# Editing a minibinder against a bacterial DUF1579 domain-containing protein

A glutamate stands out at this site on a bacterial DUF1579 domain-containing protein, a negative charge on strands that also carry tyrosines, phenylalanines and valines. The binder is a helical protein of 92 residues. All structures and binding outcomes here are computed predictions, not laboratory measurements.

Target sequence: MTRILLITLLLIGAAMAQEPPVTTAVVPVTAAASDSLNPHLLPFKPYLNRTWKGTFAQEPGQALVTDISRWERILNGQAIRMTHSVDEGVYGGETILFWDPSLGSLVYYYFTTAGFFTHGTMSFNGDKWVAHEMVENNANGITEVRSTSEFLPDGTMQSVAEFLQNGQWVHGHTIRYVESPGSPLIFK

Starting binder: GEEAKRLLEALFRLFDELEEMDPEEAEEVFEEVLSEEELEEILEELRNIPMSEEEREKALEKFSEYAQHYAHRNPKLHLVFARMYNAVIENQ

Folding the sequences together gives this model.
């Protein structure tokens, strides 16, 4: 069974530990909205500045692996940055999500502590959001990976990863995260 | 140096072979050939063994490729190779 950890971590990157300072000494010229977003990013606004924590064992009896993630408004609201760190920087990455008008889609680039990056698209399906990554190497017949995320009534976030294998969508993983205010986002 | 070259060539030969397997089989073989203790010893050696610039660049390239390869295929191996990549980065 193949686990789609990276896509799940990408989708769980919504976080807030503390709103960034937006002023030093300011005489406003206009009423700038410091929390404004590009209209295509507005569905993510409720999830900004929240911190999420997922814990999971890789095998029975092993120490738990912990992922901390956080999303932030950047670039005057033209993009969202989703940052996550596994076990205080054993692995992690940062996603920049933005609207690409030439494609008519939200696009992302995900940069990692392991020296590679990926990219894909993101879209909404009702009250869920879906990330699609196009897999260039189709080993084992896998040609596309998708992850669907939603906030659940109990206050957790659930991400379900699936992959397209030999023309059929196969379930990969289901991972749950709890909001964890104050958890530090640490890299080495 | 010759020690780093031998270490890296042995690791690449093993890990290139794992890439040809199904990810679940690769994990099983990895666990058979490297104990947790041996893995920690390899990580420490990667942090400390003197490497030429060419050896370092090749190691970063290969461990990054392995980490990306397993990112969607096997979370355990993905983290192993992310750790190997970082160990080489820490080798100053």

## Trial 1: H72S

Binder His72, on helix 4, lies against target Ile7, Glu133 and Val145 and hydrogen-bonds to the glutamate. What does H72S do to binding?

It severely impairs predicted binding, so the starting design remains the running best. The variant cannot be placed reliably on the target, leaving no contacts to explain the loss.

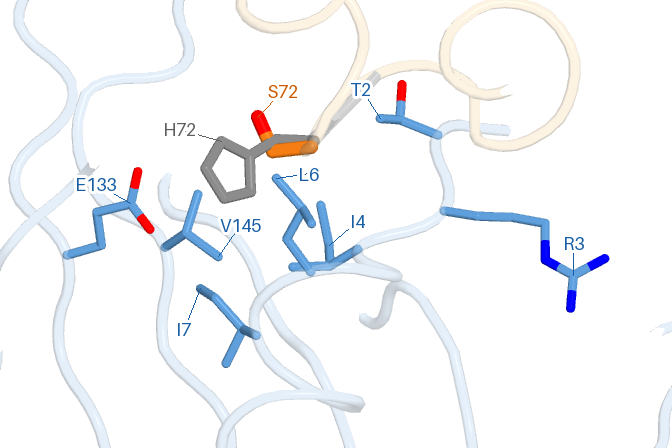
H72S overlaid on the earlier pose, with the old side chain gray, the new one orange, and target residues including Ile7, Glu133 and Val145 blue. Throughout, dashed lines are the polar contacts of just the one model drawn; the discussion ignores those that don't recur across predictions.

## Trial 2: A71K

Binder Ala71, on helix 4, only grazes target Phe116. Is binding impaired by A71K?

Not at all: predicted binding is enhanced, and the edit is kept. Lys71 rests on target Tyr110 and Phe116 and forms a salt bridge with Glu133. The larger side chain probably covers aromatic surface that alanine cannot reach.

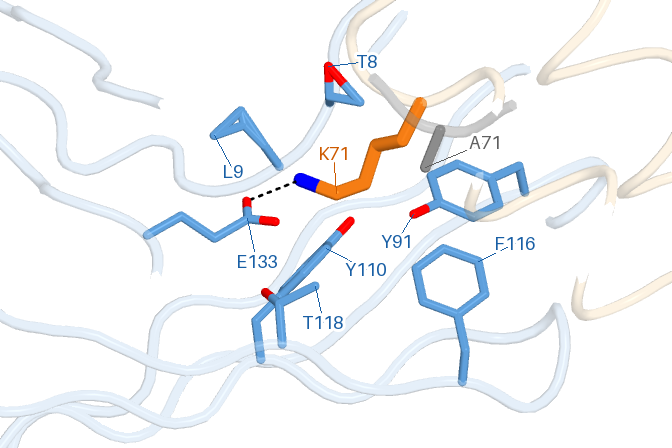
A71K with target Tyr110, Phe116 and Glu133.

## Trial 3: K71V

Would K71V, which replaces the lysine touching target Tyr110, Phe116 and Glu133, disrupt binding?

No, modelled binding looks undisturbed, and the running best keeps Lys71. The binder shifts, and Val71 retains only the Phe116 contact. Covering that ring may matter more than the salt bridge, though the shift clouds the comparison.

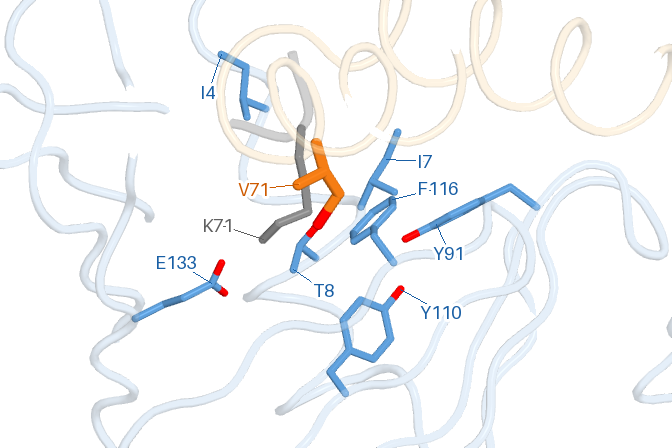
K71V with target Tyr110, Phe116 and Glu133.

## Trial 4: H72N

Binder His72 now hydrogen-bonds to target Glu133 and touches Val145. Is H72N likely to reinforce the interaction?

No, it is predicted to undermine it badly and is dropped. Asn72 still touches Val145, but the hydrogen bond disappears and the binder moves. Whether either change causes the loss is unclear.

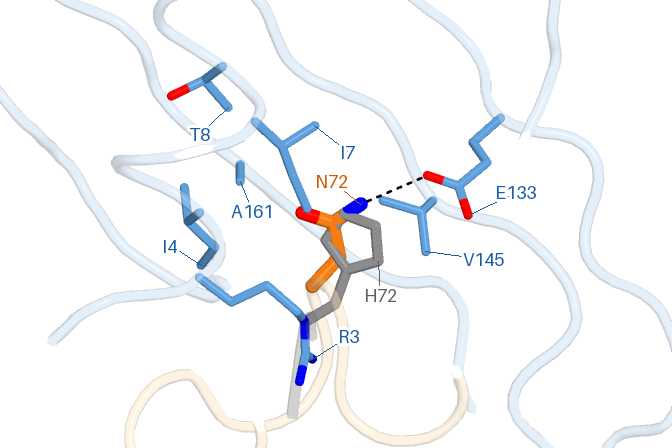
H72N with target Glu133 and Val145.

## Trial 5: L34I/R56A/H72N

Binder Leu34, in a loop, and Arg56, on helix 4, make no lasting target contact, while His72 meets target Glu133 and Val145. So with L34I/R56A/H72N, does binding go down?

Yes, predicted binding drops steeply, and none of the edits is kept. Ile34 and Ala56 stay out of contact, and Asn72 touches Val145. Asparagine is the likely cause, since it is damaging alone.

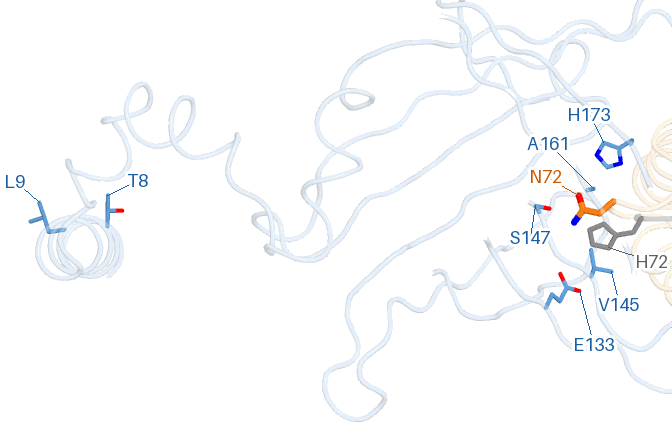
H72N with target Glu133, Val145 and His173.

## Trial 6: R73M

Binder Arg73, on helix 4, leans on target Ile142. How does R73M affect binding?

It has essentially no predicted effect, so Arg73 stays. Met73 makes the same contact, which apparently needs no charge. Binder His72 also loses its hydrogen bond to target Glu133, suggesting that this bond is dispensable.

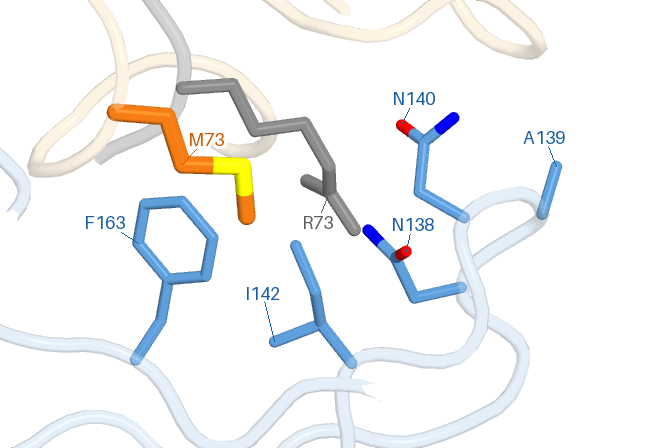
R73M with target Ile142 and Phe163.

## Trial 7: E19M/R73M/H78L

Binder Glu19, on helix 1, brushes target Asn140. Binder Arg73 meets target Ile142, and His78, on helix 5, lies against target Tyr91 and Phe116. Is binding impaired by E19M/R73M/H78L?

No, computed binding is enhanced, and all three edits join the running best. Met19 skims target Ala139, Met73 holds Ile142, and Leu78 touches Ile7 and Tyr91. Leucine may suit this nonpolar patch better than histidine, but this trial cannot assign the credit.

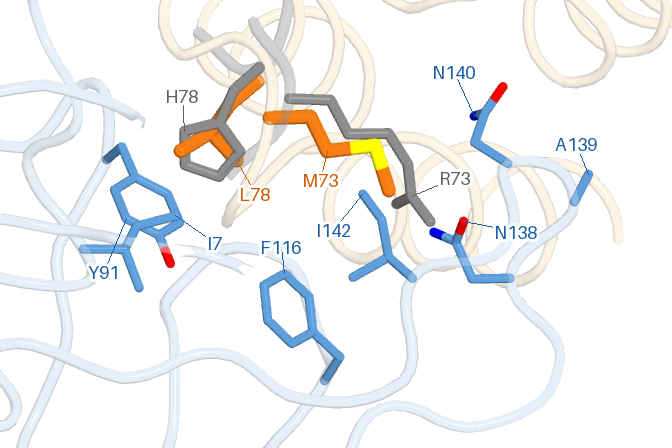
R73M/H78L with target Ile7, Tyr91, Phe116 and Ile142.

## Trial 8: E27D

Binder Glu27, on helix 2, scarcely reaches target Met1. Would E27D disrupt binding?

No, predicted binding looks undisturbed, and Glu27 is retained. Asp27 sits near the similarly negative target Glu59, a loop residue, where water may soften the repulsion.

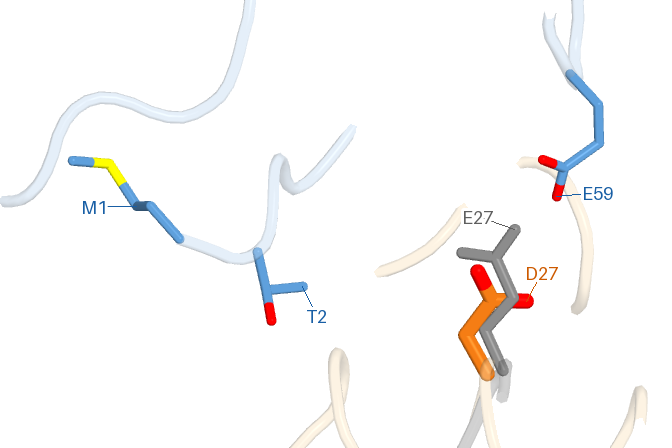
E27D with target Met1, Thr2 and Glu59.

## Trial 9: R83K

Binder Arg83, on helix 5, rests against target Val90. Is R83K likely to reinforce the interaction?

No, it is expected to leave it as is, so Arg83 remains. Lys83 also meets Val90, presumably because both side chains offer a hydrocarbon stem.

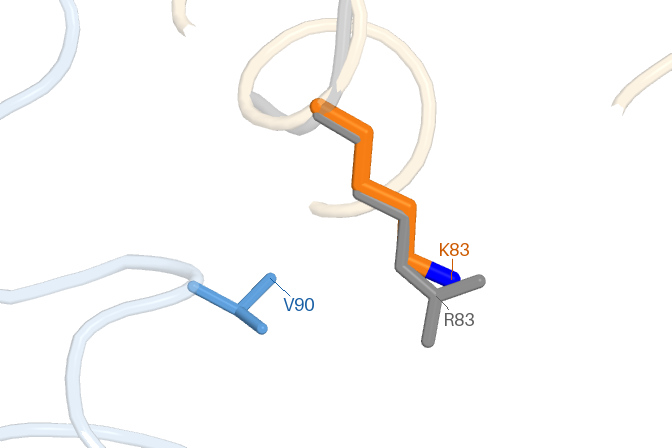
R83K with target Val90.

## Trial 10: E27K

Binder Glu27 has only its faint contact with target Met1. If E27K reverses its charge, does binding go down?

No, modelled binding holds steady, and the edit is set aside. Lys27 forms a salt bridge with target Glu59, but such pairs often gain little when water competes for both charges.

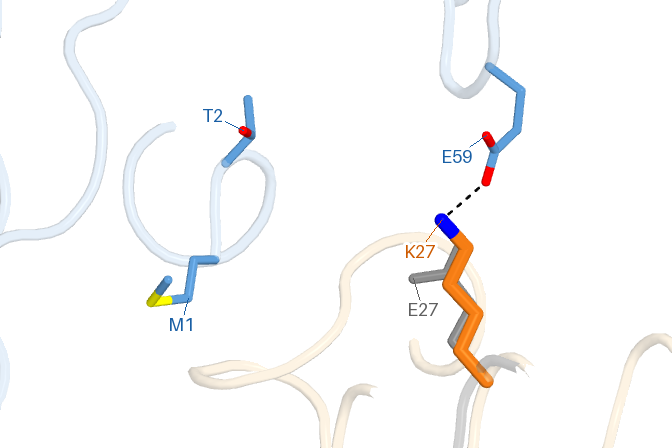
E27K with target Met1, Thr2 and Glu59.

## Trial 11: E27L

What happens to binding when E27L makes that same residue beside target Met1 nonpolar?

Almost nothing, by the prediction, and Glu27 stays. Leu27 finds no lasting partner, so this position is probably too peripheral for its chemistry to matter.

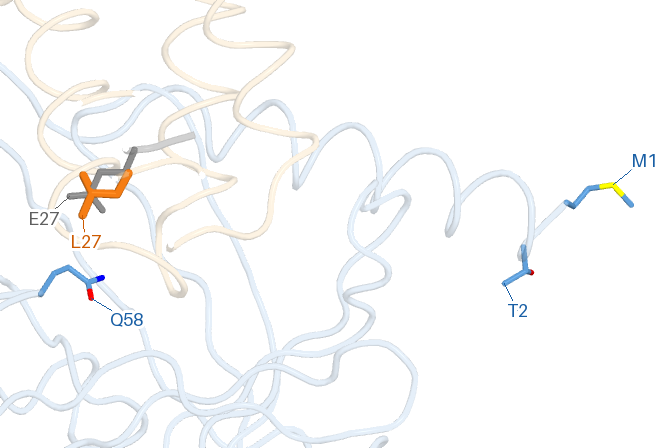
E27L with target Met1, Thr2 and Gln58.

## Trial 12: H72D

Binder His72 touches target Val145 and hydrogen-bonds to Glu133. Is binding impaired by H72D?

On the contrary, predicted binding is enhanced, and Asp72 enters the running best. It touches Val145 and brings a negative charge close to Glu133, which does not explain the gain. Neighbouring binder Lys71 regains contact with target Tyr110. Aspartate might position that lysine as neutral serine and asparagine cannot, though they were tried in earlier designs.

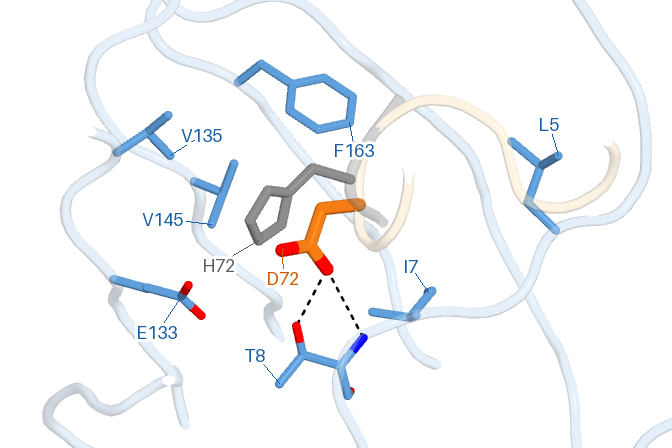
H72D with target Glu133, Val145 and Phe163.

## Trial 13: P75L

Binder Pro75, on helix 5, has no consistent target contact. Would P75L disrupt binding?

No, computed binding looks undisturbed, and proline stays. Leu75 reaches target Phe56 and His173, and binder Glu36 gains a hydrogen bond to target Gln62. Why these additions bring no benefit is unclear.

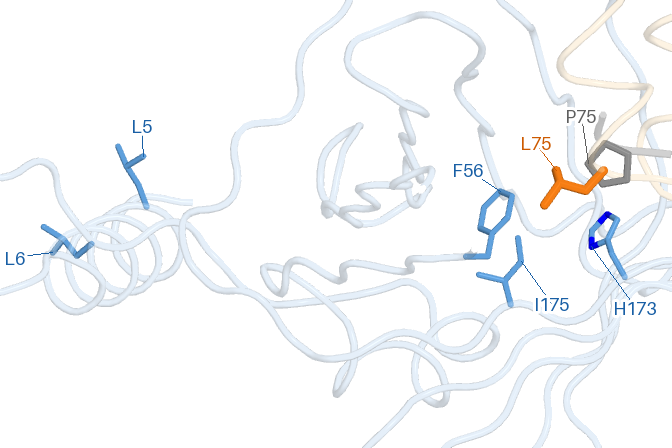
P75L with target Phe56 and His173.

## Trial 14: H69L

Binder His69, on helix 4, lightly brushes target Asn138 and Asn140. Is H69L likely to reinforce the interaction?

No, the predicted interaction is much the same, so His69 remains. Leu69 only grazes Asn138, and neither side chain seems to engage this loop enough to matter.

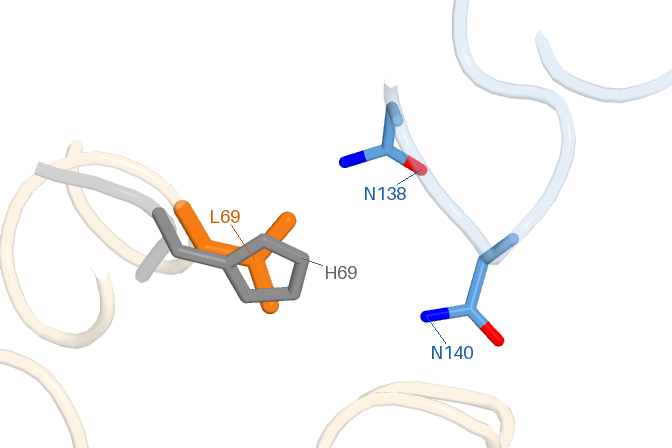
H69L with target Asn138 and Asn140.

## Trial 15: L78H

Binder Leu78 sits against target Tyr91. If L78H restores the histidine, does binding go down?

Yes, predicted binding drops sharply, and leucine stays. His78 touches target Tyr91 and Phe116 and hydrogen-bonds to the tyrosine, but burying its polar ring may cost more than that bond returns. This reversal supports a role for Leu78 in the earlier triple edit.

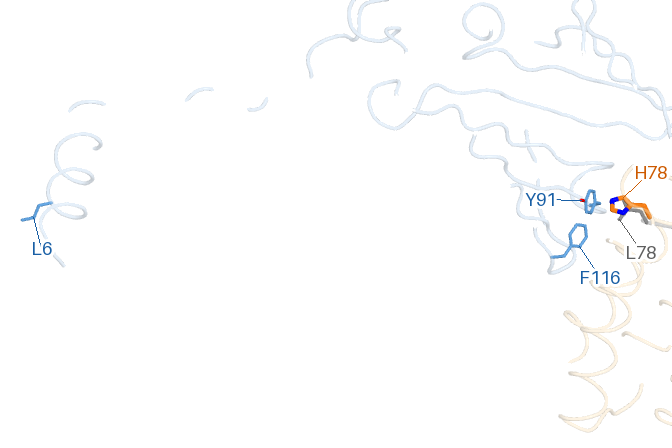
L78H with target Leu6, Tyr91 and Phe116.

## The overall best: E19M/A71K/H72D/R73M/H78L

The design from trial 12 is predicted to bind far better than the start.

Its sequence: GEEAKRLLEALFRLFDELMEMDPEEAEEVFEEVLSEEELEEILEELRNIPMSEEEREKALEKFSEYAQHYKDMNPKLLLVFARMYNAVIENQ

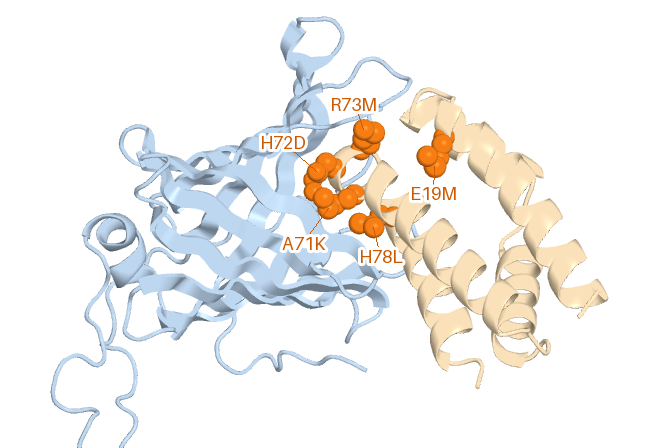
The final complex, with the target pale blue, the binder pale orange and side chains that differ from the start as orange spheres.

## What does this target want from a binder?

The predictions favor an interface carried by binder helices 4 and 5. On helix 4, they favor more bulk than alanine at position 71, with lysine or valine covering target Phe116. Position 72, beside target Val145, does best with aspartate, followed by histidine. Position 73 accepts arginine or methionine against target Ile142.

On helix 5, they favor nonpolar leucine at 78, which joins binder Leu79 and Ala82 around target Tyr91. Either arginine or lysine serves at 83. Binder Ser64 and Asn86 hydrogen-bond to the target backbone, and binder Lys76 pairs with target Glu59, though no trial tests these three.

The predictions disfavor serine or asparagine at 72 and histidine at 78. The edits at 27, 69 and 75 make little predicted difference, even when they add a salt bridge or new packing.